Q: What are the two sequences?

A: The target, a DNA-binding helix-turn-helix protein from Bacteroidota, or possibly one domain of it: MKNMNRIKSVLADTGHTGKWLADQLEKAPVTISKWCTNTSQPSLETIHRIAEILNVQPGDLLTKI

The starting design, a 94-residue minibinder: SSPRERQIEAAAEAYGVDEDDFVRFFVERGVSEERARSLYEPGVIMVQMVFETVDPDDERQREELSEFAAEDFGLSEEEVEIMWEYVDELRAQQ

Q: Where do they meet?

A: Binder helices 1, 3 and 4 cover the target's helical stretch from P29 to T37, along with K8, G18 and the loop residues M1 and T39. The structures and all effects described here come from computational prediction of the interface, not from measurement.

Q: What do R4W and D72T do to the strength of the complex?

A: They are predicted to strengthen it. In binder helix 1, tryptophan keeps arginine's contact with target M1. In helix 4, threonine grazes M1, where aspartate had no steady partner. Binder F73 also reaches M1, while I45 leaves it and M49 leaves target K34. Less charge around the methionine may help, though neither change can be credited alone. This becomes the working design.

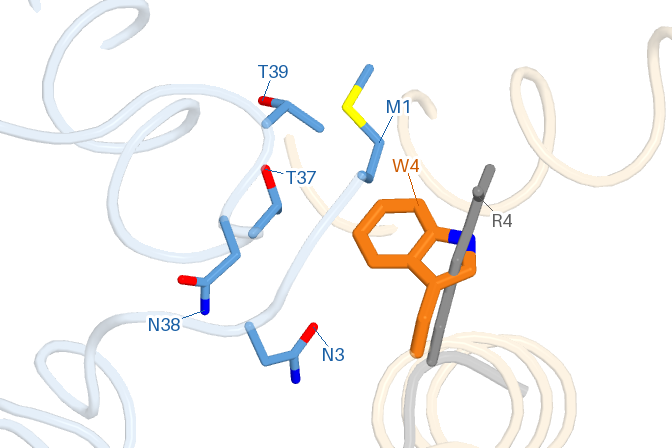
R4W near target M1, N3 and N38, with the old side chain gray, the new one orange and target residues blue. Only one of the repeated predictions is pictured each time, with dashes for its possible hydrogen bonds; some don't hold up in repeat predictions, and the text doesn't count them.

Q: Does Q61L impair binding?

A: Yes, severely, by the prediction. The glutamine in binder helix 4 rests against target P29. Leucine might seem a good partner for proline, but the variant cannot be placed reliably, and the contacts do not explain why. Q61 stays.

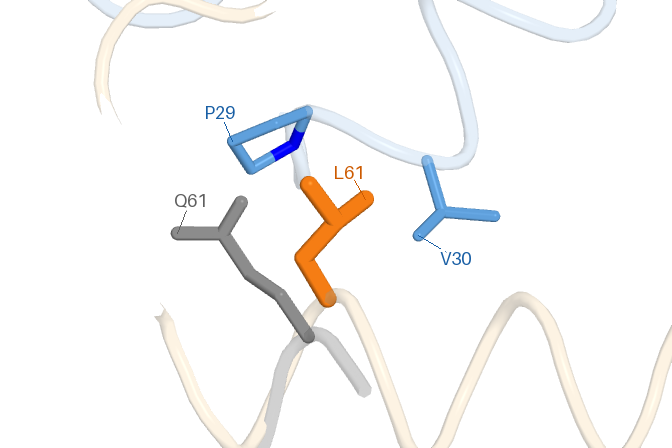
Q61L, overlaid on the earlier design's pose, beside target P29 and V30.

Q: Are Q7Y and E64H harmful or helpful?

A: Very harmful, apparently. Binder Q7, in helix 1, hydrogen-bonds to target N3 and the backbone of T37, while E64, in helix 4, touches target V30. With both rings introduced, the predicted arrangement is uncertain. Either could be responsible, and neither is kept.

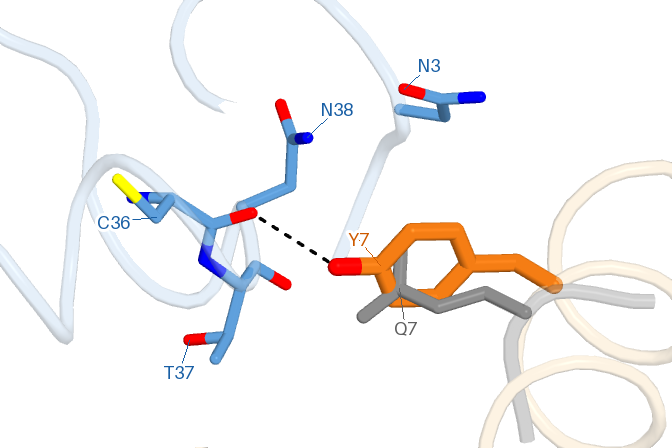
Q7Y near target N3, T37 and N38.

Q: What does Q7I do to the complex?

A: It greatly weakens predicted binding. Isoleucine still touches target N3, but its side chain cannot make glutamine's hydrogen bonds, the likely cause. Binder P3 also loses target N3, and M49 regaining target K34 does not compensate. Q7 stays.

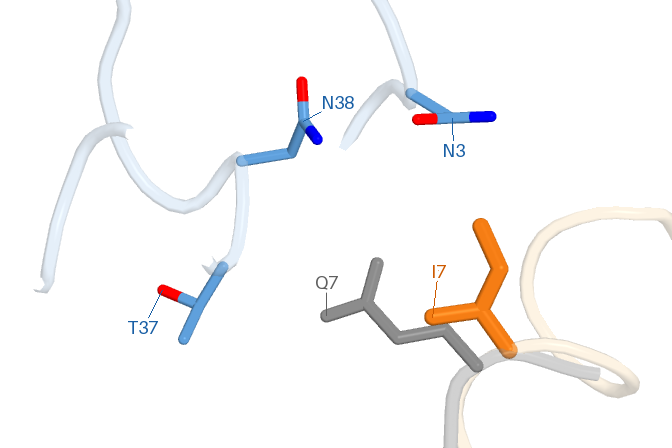
Q7I beside target N3, T37 and N38.

Q: Do E52D and F68H impair binding?

A: No, predicted binding improves greatly. In binder helix 3, aspartate keeps glutamate's salt bridge to target K8, adds contact with T17 and hydrogen-bonds to the backbone of G18. Its own backbone bonds to those of G18 and K19, suggesting that the shorter acid lets the chains approach more closely. In helix 4, histidine keeps phenylalanine's contact with target K34 and hydrogen-bonds to T39, which phenylalanine's ring cannot do. Binder P3, Q7 and M49 also gain target T63, N38 and K34, respectively. Both changes enter the working design, their separate shares unknown.

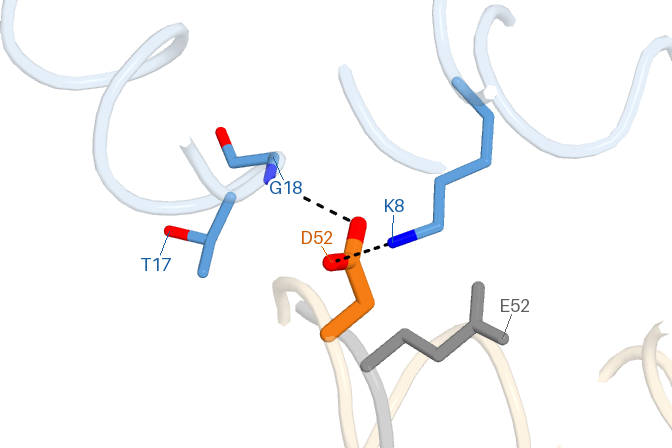
E52D with target K8, T17 and G18.

Q: Is T53H harmful or helpful?

A: Very harmful in the model. Binder T53, in helix 3, nestles among target G18, P29, I32 and S33. Histidine leaves no dependable docking, probably because its ring is too large for that space. T53 stays.

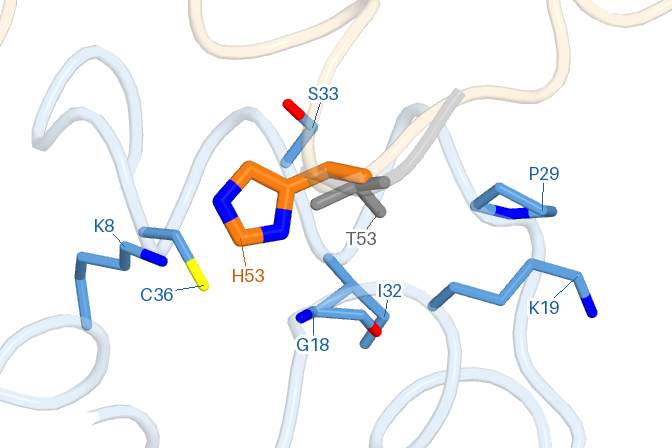
T53H, overlaid on the earlier design's pose, among target G18, P29, I32 and S33.

Q: What do P3E and V54A do to the strength of the complex?

A: They are expected to weaken it sharply. Binder P3, in helix 1, lies against target N3 and T63, and V54, in a loop, meets target V30. The variant's position is unresolved. Lost nonpolar contact at either place could explain this, and both changes are dropped.

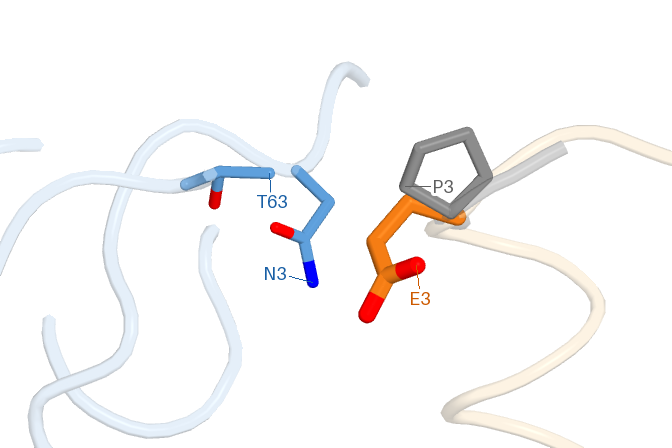
P3E, overlaid on the earlier design's pose, near target N3 and T63.

Q: Does M49F impair binding?

A: Yes, predicted binding suffers badly. Binder M49, in helix 3, lies along target S33, K34 and T37. Phenylalanine is also hydrophobic, yet gives no trustworthy complex, perhaps because a rigid ring cannot follow the surface as methionine does. M49 stays.

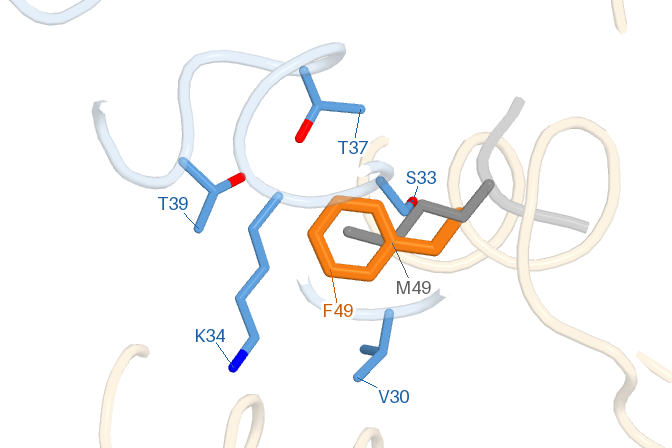
M49F facing target S33, K34 and T37.

Q: Is P3L harmful or helpful?

A: Strongly harmful, the prediction suggests. Leucine keeps proline's contact with target N3 but loses T63, and binder D52 loses target T17. Proline's compact ring may help seat the start of helix 1, so it is retained.

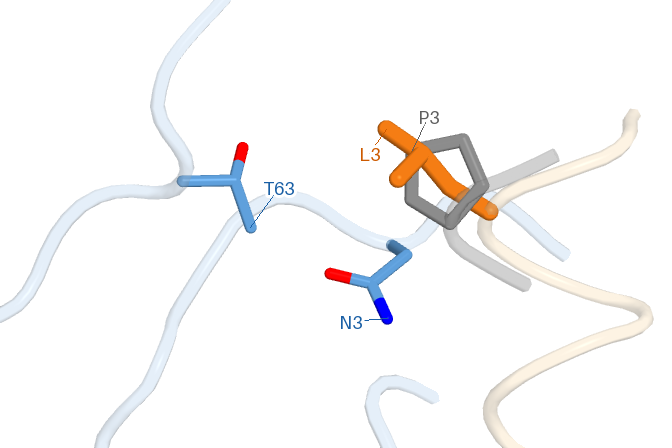
P3L beside target N3 and T63.

Q: What does D52Q do to the complex?

A: It makes it much weaker, as modelled, with no reliable binding arrangement. Glutamine is longer than aspartate and uncharged, so it cannot form the salt bridge to target K8 and may disturb the bonds to G18 and K19. D52 stays.

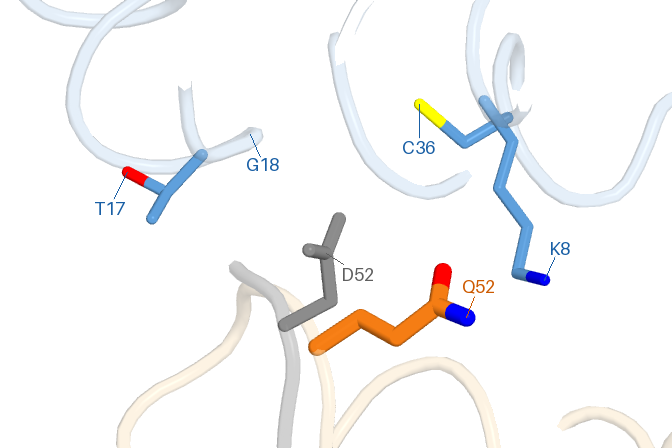
D52Q near target K8, T17 and G18.

Q: Do D18S and Q48E impair binding?

A: No, predicted binding is about the same. Binder loop position 18 has no steady target partner before or after. In helix 3, glutamate keeps glutamine's contact with target T37 and adds a salt bridge to K8, to which binder Y15 now hydrogen-bonds. Why these additions bring no clear gain is unexplained, and the working design is unchanged.

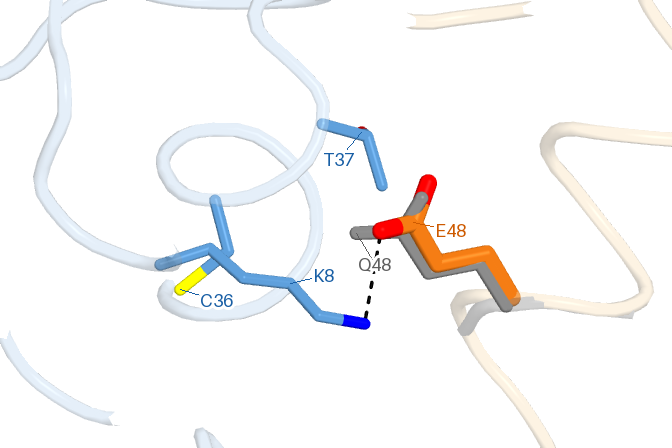
Q48E with target K8, C36 and T37.

Q: Are M49L and D52Y harmful or helpful?

A: Very harmful, apparently, and the variant has no well-defined placement. Branched leucine may fit target S33, K34 and T37 less well than methionine, while tyrosine replaces the short acid at target K8 with a bulky neutral ring. The blame cannot be divided, and neither is kept.

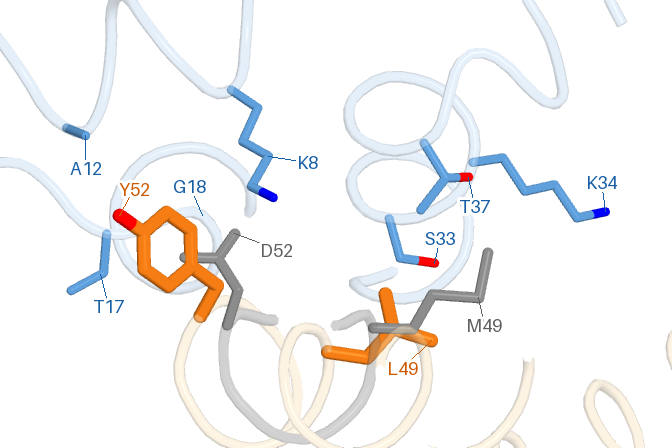
D52Y and M49L near target K8, G18, S33, K34 and T37.

Q: What do M49H and E64I do to the strength of the complex?

A: Predicted strength falls steeply, and how the chains meet becomes uncertain. Histidine puts a polar ring where methionine lines target S33, K34 and T37, and isoleucine replaces the glutamate at target V30. The result with M49F makes the ring a suspect, without clearing E64I. Both are discarded.

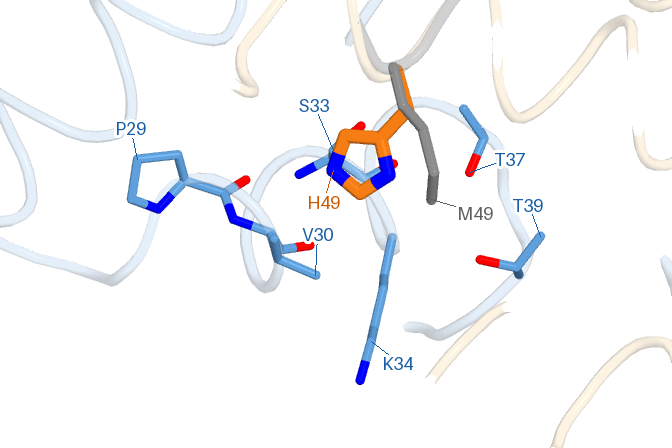
M49H, overlaid on the earlier design's pose, near target S33, K34 and T37.

Q: Do Q7W and Q61T impair binding?

A: Yes, heavily, according to the model, which finds no convincing fit. Tryptophan probably cannot reproduce glutamine's hydrogen bonds to target N3, N38 and the T37 backbone, and the shorter threonine may miss target P29. Either could matter, and both glutamines stay.

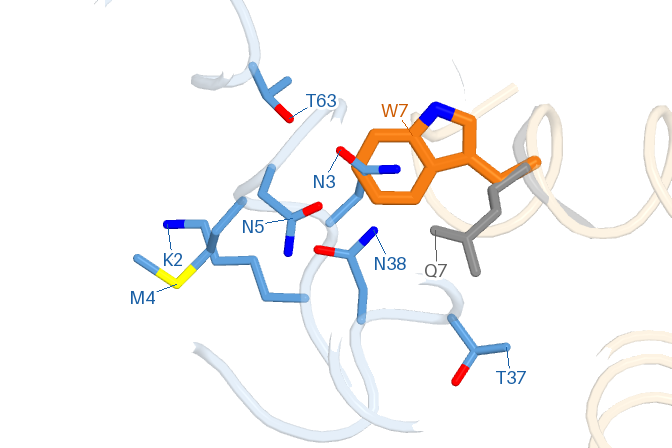
Q7W, overlaid on the earlier design's pose, near target N3, T37 and N38.

Q: Is A14E harmful or helpful?

A: Helpful, in the prediction. Alanine in binder helix 1 has no steady target contact, whereas glutamate reaches target K8 and forms a salt bridge. Binder Y15 also hydrogen-bonds to that lysine. Q48E made similar contacts without a clear gain, so the acid's placement may matter. A14E joins the working design.

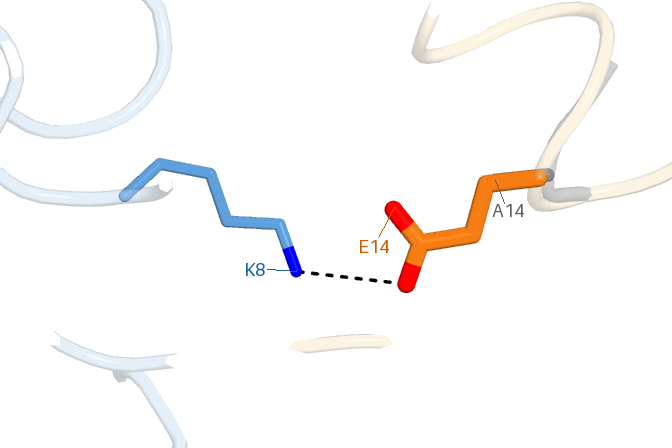
A14E with target K8.

Q: What do P3N and W4R do to the complex?

A: They weaken it greatly, as computed. The new asparagine only brushes target N3 and loses proline's contact with T63. Tryptophan by now spans target M1, K2, N3 and N38, but arginine keeps only M1. Binder Q7 loses its bond to target N38, and D52 loses T17 and its backbone-to-backbone bond with G18. The binder seems to sit less snugly, through either change or both, and neither is kept.

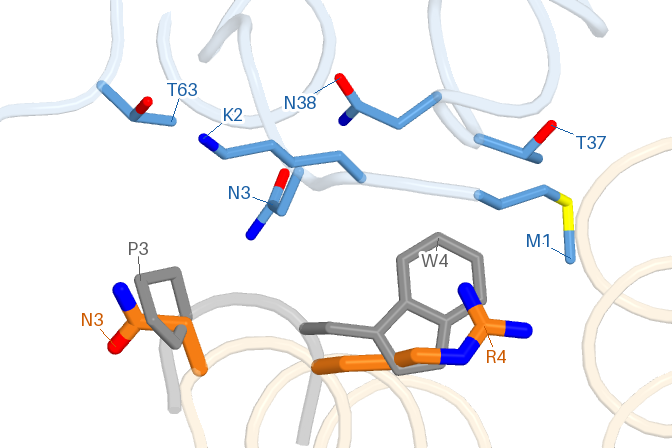
W4R and P3N near target M1, K2, N3, N38 and T63.

Q: Which design is best overall?

A: The one carrying R4W, A14E, E52D, F68H and D72T, with a confidently modelled interface and far better predicted binding than the start.

Its sequence: SSPWERQIEAAAEEYGVDEDDFVRFFVERGVSEERARSLYEPGVIMVQMVFDTVDPDDERQREELSEHAAETFGLSEEEVEIMWEYVDELRAQQ

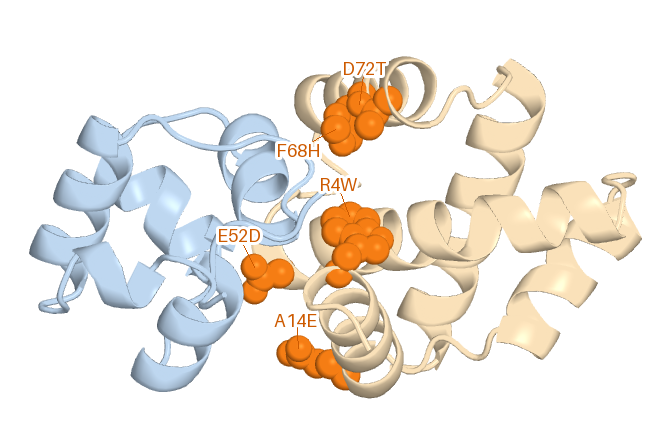
The final complex, with the target pale blue, the binder pale orange and the changed side chains as orange spheres.

Q: What does this target want from a binder?

A: The predictions favor well-placed acids at target K8: a short aspartate at binder position 52, which also engages the G18 and K19 backbone, and glutamate at 14. They favor hydrogen-bonding glutamine at 7 for target N3, T37 and N38, flexible methionine at 49 along target S33 and K34, and small threonine at 53. Proline at 3 suits target N3 and T63, and glutamine at 61 does better than leucine against target P29. Tryptophan at 4 and threonine at 72 near target M1, and histidine at 68 for target T39, are also favored, though each was introduced with another change.

The predictions argue against rings at binder positions 49 and 53, losing the acid at 52 or the proline at 3, and trading glutamine 7 for a hydrophobic residue.